The target is an EfeO-type cupredoxin-like domain-containing protein from the Bacteroidota/Chlorobiota group, and the sequence used may be just one domain of it. The binding site is mostly loops, with a little strand.

Target sequence: MTPEDGAGHGVTMQDGVQVVEITAGASGYEPGQITLQAGVPARLIFTRTTPSACLEQVMIPDFGIEATDLPMNEPVVIEFTPTEAGTFSFICGMNMQHGTLVVQS

The binder is a nanobody of 118 residues, starting from this sequence: QVQLVESGGGLVQAGGSLRLSCVVSGSIPSLYIMGWYRQAPGKQRELVAAIGSNDITRYVDSVKGRFTISKDNAKKTVYLQMNSLKPEDTADYFCNLEDIYNLDYHVWGQGTQVTVSS

Here is the predicted structure of the unmutated complex.
Amino acid sequence: MTPEDGAGHGVTMQDGVQVVEITAGASGYEPGQITLQAGVPARLIFTRTTPSACLEQVMIPDFGIEATDLPMNEPVVIEFTPTEAGTFSFICGMNMQHGTLVVQS
Amino acid sequence: QVQLVESGGGLVQAGGSLRLSCVVSGSIPSLYIMGWYRQAPGKQRELVAAIGSNDITRYVDSVKGRFTISKDNAKKTVYLQMNSLKPEDTADYFCNLEDIYNLDYHVWGQGTQVTVSS
Repeated sequence: MTPEDGAGHGVTMQDGVQVVEITAGASGYEPGQITLQAGVPARLIFTRTTPSACLEQVMIPDFGIEATDLPMNEPVVIEFTPTEAGTFSFICGMNMQHGTLVVQS
Repeated sequence: QVQLVESGGGLVQAGGSLRLSCVVSGSIPSLYIMGWYRQAPGKQRELVAAIGSNDITRYVDSVKGRFTISKDNAKKTVYLQMNSLKPEDTADYFCNLEDIYNLDYHVWGQGTQVTVSS
């Protein structure tokens, strides 16, 4: 049974990497919540579609991803391997837009 | 309705300073970002500095250490202190307000010209 596969615009597996596409748009991040597996390399692909000063950068502090620029309409790849299960955040550069990053064992 | 009026632009020699002001009239959203953008002739408008209702600031690399954004909530005013000005800072400077609940919605001022002579 593969419930929830594809339902949340979710993670796809590509050659052992969990790939997620995220739009930083007029209502914030879409999807606003991502679920990843611990110990599996992740590739988050951000595309900003709105002229927001906040969304011009994204950060994932708990995984050491410092402020990364998101040029308008240009996909930006952030790669890391989440090593511990838990609930974390990805946030815009001014900490006024938030997304949720759930890591499962 | 929200309106933004900039002031403080002018002609200054390289190494000099200017202070820009942006006065807000009307109702400000409870959650917002205000910023200064600039546009030189033939170039795209670019962010210079921003300050959120949460008081977190952001600066583009080219102005870090030289420019300071601040706000005075009682006066409904946002400032840009520009020090150590360089000829490449020459541009029209625009005040902007963005609503956090609709990030495509922006209010713009009419701009104030800053010219830095060498």

Numbering runs sequentially along each chain, without an antibody scheme. On the target, the site comprises Gly25 to Ser27, Thr49 to Gln57 and Met94 to Gln97. All structures and binding outcomes here are computed predictions, and none comes from an assay. Each mutant makes one substitution in the binder and is compared with the baseline, the best design so far.

## Leu31 to Arg

What happens when Leu31, in CDR1, becomes a charged Arg? The predicted effect is neutral, so Leu stays. Arg rests against target Met96 as Leu does, probably using its long hydrocarbon stem. Elsewhere, binder Leu103 loses its backbone hydrogen bonds to target Ala26 and Thr50 and its contact with Ser52, at no evident net cost.

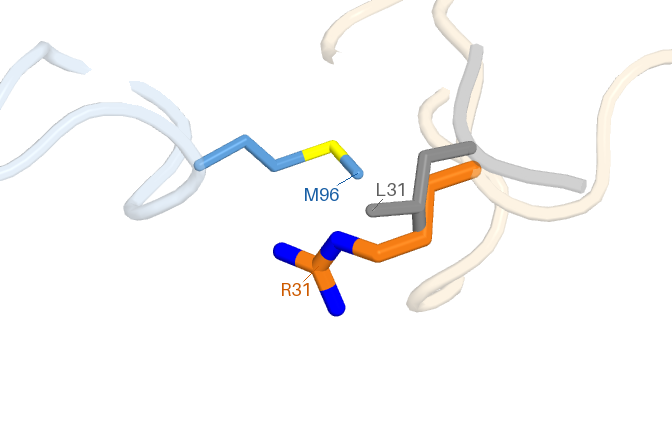
Leu31 to Arg beside target Met96, with the old side chain gray, the new one orange and the target blue. The close-ups each come from a single predicted structure, whose polar contacts are dashed; the description keeps to bonds found in a majority of the models.

## Leu31 to Ile

Does it matter if Leu31 becomes its isomer, Ile? The change is computed to be neutral, and the baseline stands. Ile, which branches closer to the backbone, only grazes target Met96, suggesting that close packing here is worth little.

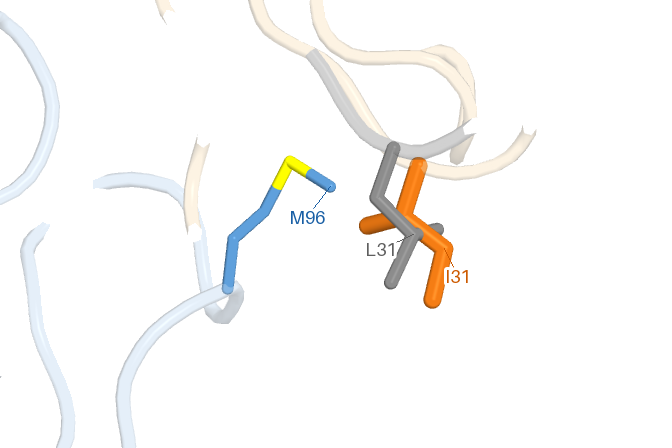
Leu31 to Ile, with target Met96.

## Tyr101 to Arg

What about Tyr101 to Arg, in CDR3? Predicted binding is about the same, and Tyr is retained. Tyr only brushes target Ala26, and Arg finds no lasting partner, so there seems to be little at stake.

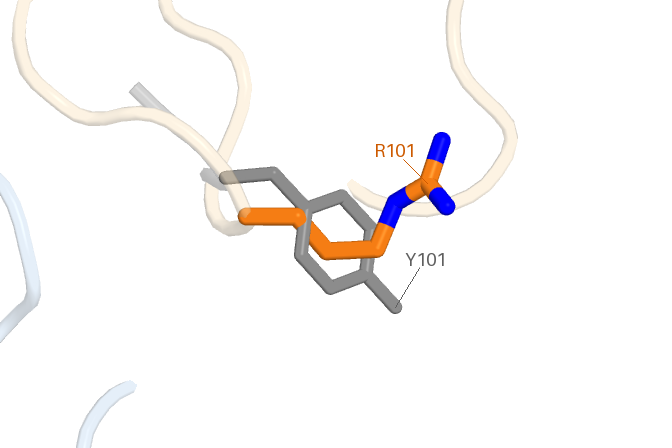
Tyr101 to Arg, with no target residue near enough to draw.

## Leu31 to Ser

Suppose Leu31 shrinks to Ser: what follows? The predicted effect is neutral, leaving the baseline unchanged. The small polar side chain hardly reaches target Met96, further evidence that a hydrophobic contact from this position is dispensable.

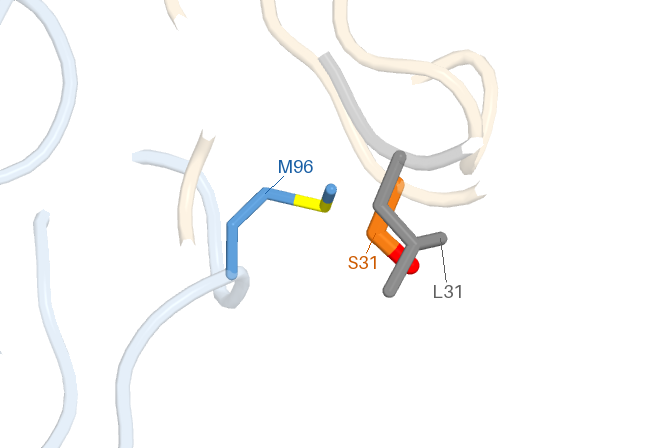
Leu31 to Ser, next to target Met96.

## Leu103 to Ser

How does Leu103 to Ser fare in CDR3? It is computed to be favorable, and Ser103 enters the baseline. Leu lies against target Ala26, Ser52, Leu55 and Gln97. Ser gives up that packing but keeps the backbone hydrogen bonds to Ala26 and Thr50, and its hydroxyl adds bonds to Thr50 and the Ala26 backbone.

A small polar group apparently suits these loops better than hydrophobic bulk. New contacts from binder Ile33 to target Ala53, and from binder Ile100 to target Gln97, may also help.

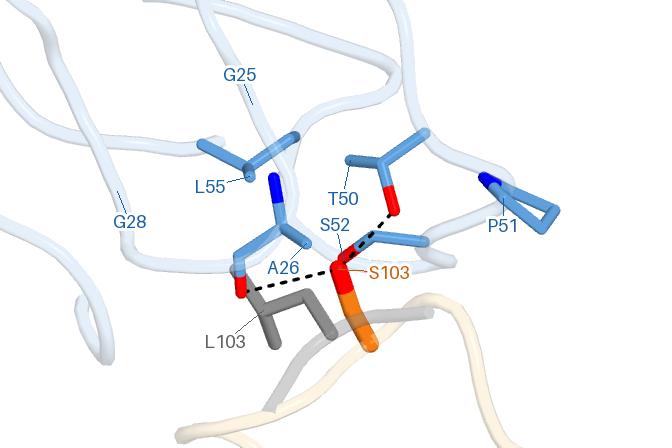
Leu103 to Ser, among target residues including Ala26, Thr50, Ser52 and Leu55.

## Leu31 to Arg alongside Ser103

With Ser103 in place, what does Leu31 to Arg do? The predicted effect is positive, and Arg31 is carried forward. Where Leu leans on target Met96, Arg now hydrogen-bonds to its backbone. That bond, absent from the earlier Arg mutant, may explain the gain, although binder Ser103 loses its side-chain bond to target Thr50. The same substitution can fare differently in a different background.

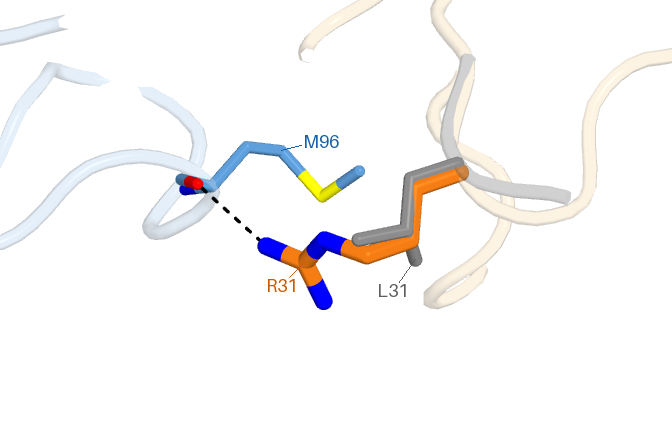
Leu31 to Arg in the Ser103 background, with target Met96.

## Tyr32 to Lys

Next door in CDR1, what comes of Tyr32 to Lys? It is computed to be neutral and is not adopted. Both side chains make only glancing contact with target Met96, which probably explains why trading a ring for a charge matters so little.

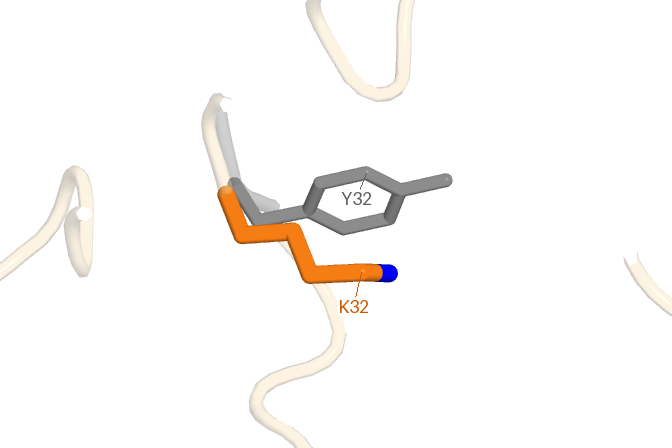
Tyr32 to Lys, with no target residue within drawing range.

## Asn54 to Val

In CDR2, what if Asn54 becomes Val? The predicted effect is negative, so Asn remains. Both touch target Met96, but Asn also hydrogen-bonds to the backbone of target Met94, which the nonpolar Val side chain cannot do. Binder Ser103 regains bonds to target Ala26 and Thr50, apparently without making up the loss. Even between methionines, exposed backbone can call for a polar partner.

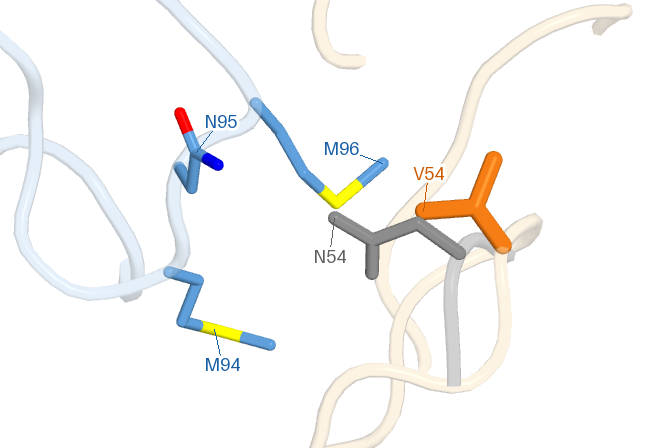
Asn54 to Val, facing target Met94, Asn95 and Met96.

## Ile100 to Gln

Where does Ile100 to Gln, in CDR3, take the design? It is computed to be favorable, and Gln100 joins the baseline. Gln preserves the contact with target Met96 and the backbone hydrogen bond to target Gln97, while its amide adds a bond to Gln97. It seems to succeed by supplying both packing and polarity.

Elsewhere, binder Asn54 gains a bond to the target Asn95 backbone, and binder Ser103 trades packing for renewed bonds to target Ala26 and Thr50.

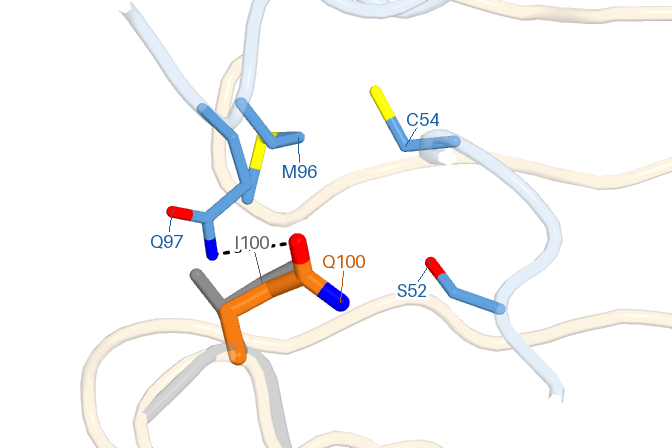
Ile100 to Gln, with target Ser52, Cys54, Met96 and Gln97.

## His106 to Trp

What is the result of enlarging His106, in CDR3, to Trp? The predicted effect is strongly negative, and His is kept. His both touches target Pro51 and hydrogen-bonds to its backbone. Trp spreads over Pro51 and Ser52 but lacks that bond. Binder Ile33 and Arg58 also lose their hold on target Ala53, so the larger ring may be disturbing the fit along this loop.

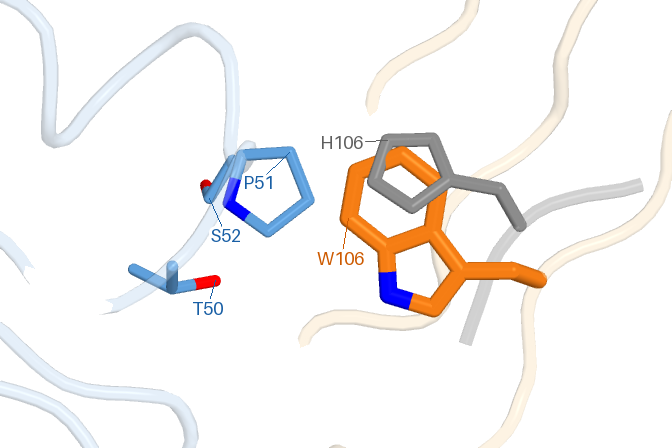
His106 to Trp, beside target Thr50, Pro51 and Ser52.

## Ile56 to Val

Does trimming Ile56 to Val in CDR2 make a difference? Predicted binding hardly moves, and Ile stays. Val is a carbon shorter but still sits against target Met94, so either branched hydrophobic side chain appears sufficient.

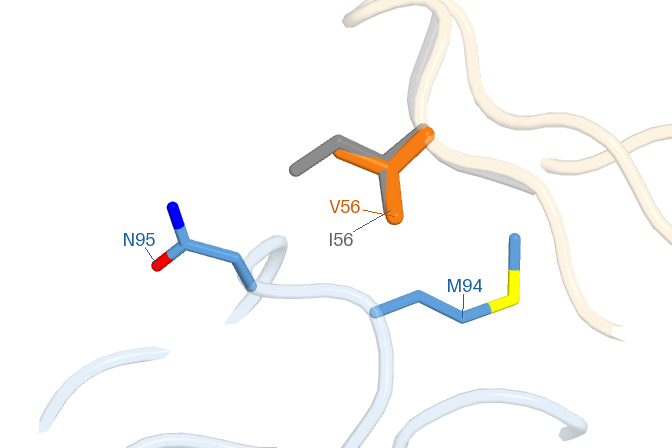
Ile56 to Val, with target Met94 and Asn95.

## Ser53 to Phe

And if Ser53, also in CDR2, becomes Phe? This is computed to be strongly unfavorable, and the mutant is dropped. Ser scarcely meets target Met96, whereas Phe presses against it. Meanwhile, binder Arg31 and Asn54 lose their hydrogen bonds to the backbones of target Met96 and Asn95, respectively. The ring probably crowds its polar neighbors, making the added contact a poor trade.

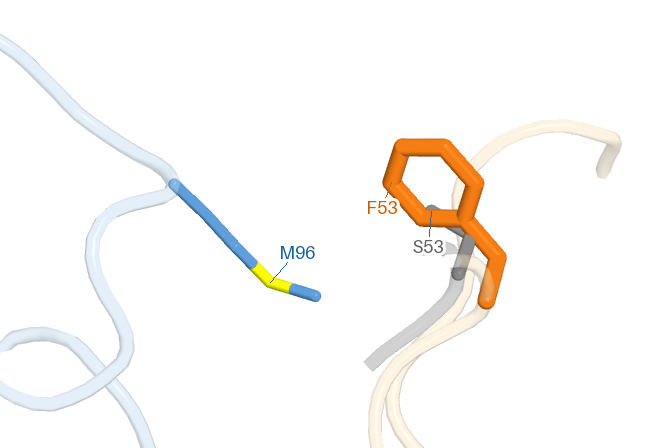
Ser53 to Phe, near target Met96.

## Glu98 to Thr

Back in CDR3, how does Glu98 to Thr turn out? The predicted effect is negative and large, so Glu is retained. Glu lies against target Ser52 and hydrogen-bonds to it and to the Ala53 backbone. Thr, shorter and uncharged, holds no stable contact with the target. Binder Gln100 picks up a bond to Ser52, but this seems a poor replacement for the carboxylate.

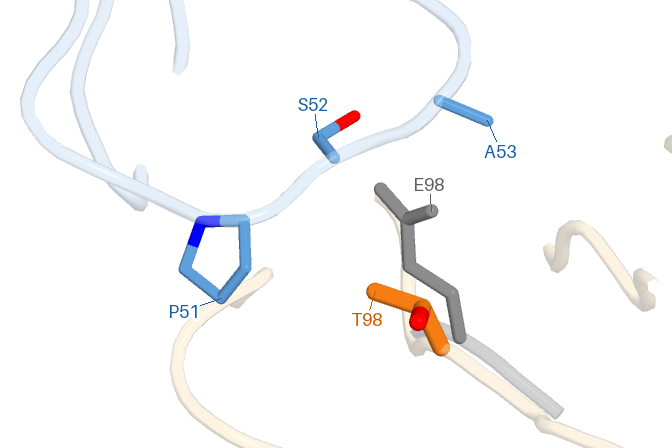
Glu98 to Thr, opposite target Pro51, Ser52 and Ala53.

## Arg58 to His

What does Arg58 to His do in CDR2? It is computed to be unfavorable, and the baseline holds. Arg forms a salt bridge with target Glu56, hydrogen-bonds to the Ala53 backbone and lies along Gln57 and Met94. His keeps only the Met94 contact, presumably because it is shorter and usually uncharged.

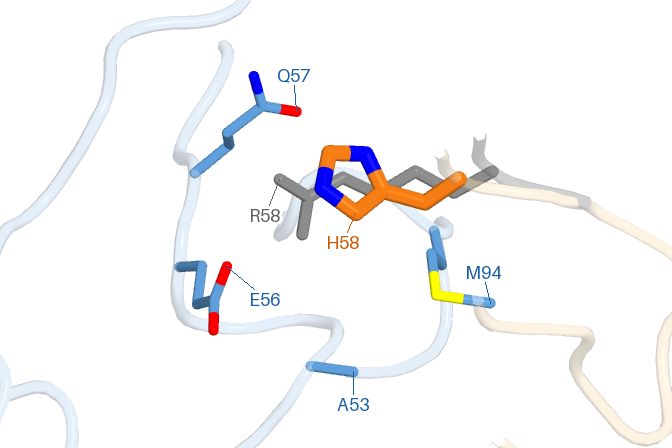
Arg58 to His, with target Ala53, Glu56, Gln57 and Met94.

## Arg58 to Asp

What if the charge is reversed, with Arg58 to Asp? The predicted effect is negative, and Arg stays. Like His, Asp retains only the contact with target Met94. Repulsion from target Glu56 is possible, but the similar outcome with His points to the loss of Arg's reach and positive charge as the shared cause.

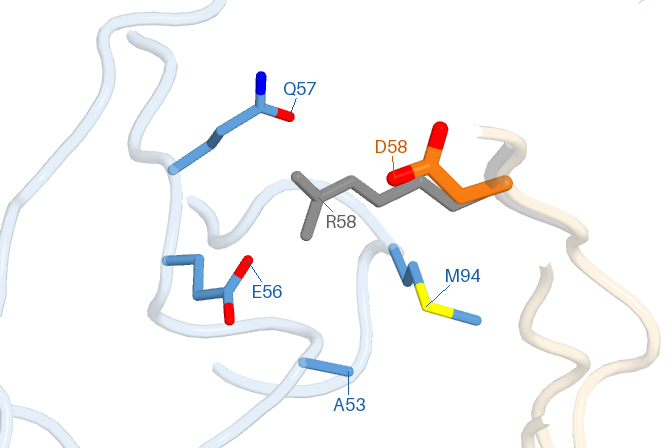
Arg58 to Asp, with target Ala53, Glu56, Gln57 and Met94.

## Glu98 to Ser

How does the design respond to Glu98 to Ser? The substitution is computed to be strongly unfavorable and is discarded. The bonds to target Ser52 and Ala53 vanish, as they do with Thr. Since Ser is unbranched, the common problem is likely that a short hydroxyl side chain cannot stand in for a long acidic one.

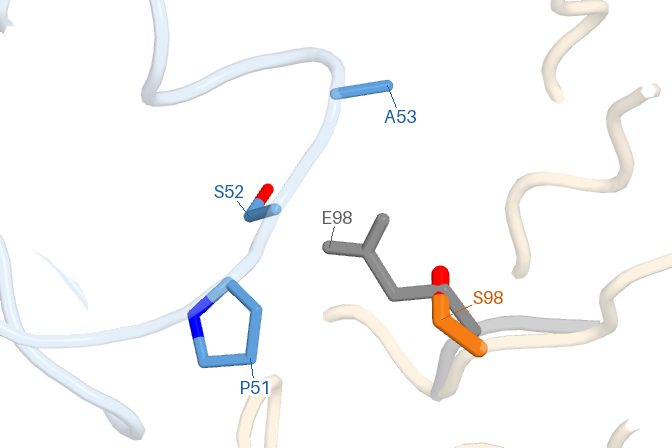
Glu98 to Ser, opposite target Pro51, Ser52 and Ala53.

## Arg31 to Tyr

In CDR1, what follows from Arg31 to Tyr? The predicted effect is neutral, and Arg remains. Tyr keeps a hydrogen bond to the target Met96 backbone and also lies against that residue, while binder Asn54 loses its bond to target Asn95. This suggests that hydrogen bonding matters more than positive charge at position 31.

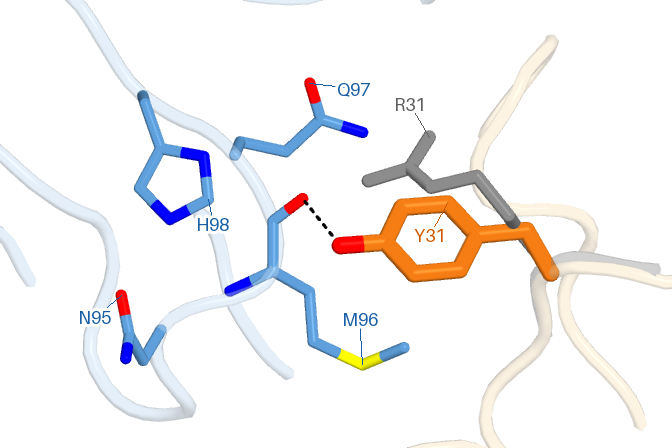
Arg31 to Tyr, alongside target Asn95, Met96, Gln97 and His98.

## Ala50 to Val

What happens when Ala50, in CDR2, grows to Val? It is computed to be neutral, so Ala is kept. Both touch target Met94, and the modest extra bulk seems to fit. The bond from binder Asn54 to target Asn95 disappears here too, so its loss alone probably does not explain the unfavorable mutants.

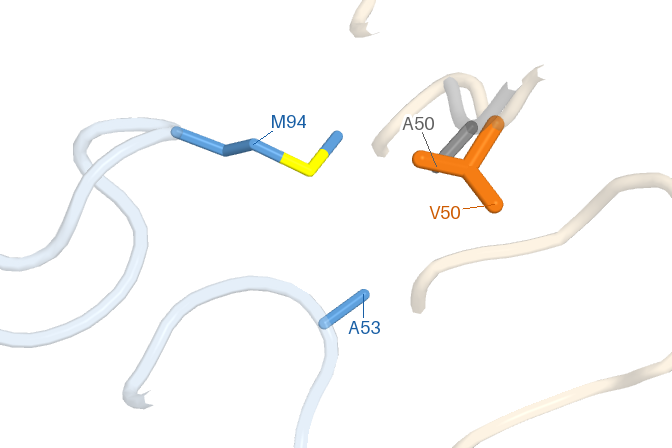
Ala50 to Val, with target Ala53 and Met94.

## Ala50 to Tyr

And what of Ala50 to Tyr? The predicted effect is negative, and Ala stays. Tyr keeps the contact with target Met94, reaches Ala53 and hydrogen-bonds to Glu56. However, binder Arg58 loses its bond to the Ala53 backbone and its packing against Glu56. The ring appears to compete with Arg58 for the same patch.

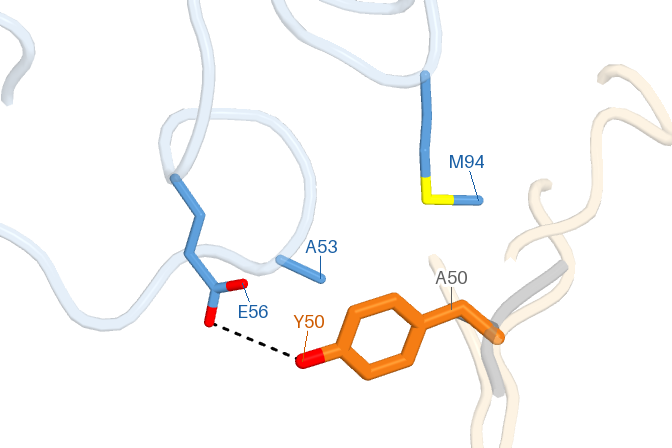
Ala50 to Tyr, among target Ala53, Glu56 and Met94.

## What the target wants

Which design comes out on top? It carries Leu103 to Ser, Leu31 to Arg and Ile100 to Gln. It is predicted to bind far better than the starting nanobody, with a confidently modelled interface.

Its sequence is: QVQLVESGGGLVQAGGSLRLSCVVSGSIPSRYIMGWYRQAPGKQRELVAAIGSNDITRYVDSVKGRFTISKDNAKKTVYLQMNSLKPEDTADYFCNLEDQYNSDYHVWGQGTQVTVSS

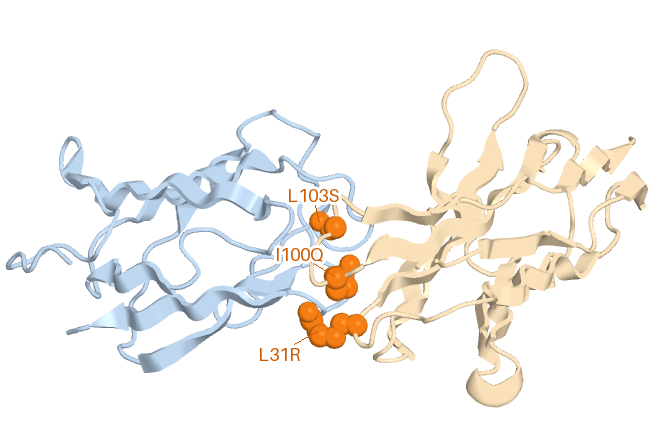
The final complex, with the target pale blue, the binder pale orange and the side chains that differ from the start as orange spheres.

The predictions favor a binder that hydrogen-bonds to the target's loops, often to their backbone. Substitutions at Glu98 and His106 show how much seems to rest on the stretch from target Pro51 to Ala53: keep the long acid and the compact polar ring. Keep Arg58 for its charge and reach toward target Glu56, and the Asn54 amide for the target Met94 backbone. A small hydroxyl at binder position 103 suits target Ala26 and Thr50, Gln at 100 suits target Gln97, and Arg or Tyr at 31 can bond to the target Met96 backbone.

Modest hydrophobic side chains cover target Met94 in these models: Ala or Val at binder position 50, Ile or Val at 56, and the untested Ile33, which also meets Met96. Binder positions 32 and 101 tolerate the changes tried. The predictions argue against shortening Glu98 or Arg58, making position 54 nonpolar, or placing large aromatic rings at 50, 53 or 106, where added contact comes at the expense of existing hydrogen bonds.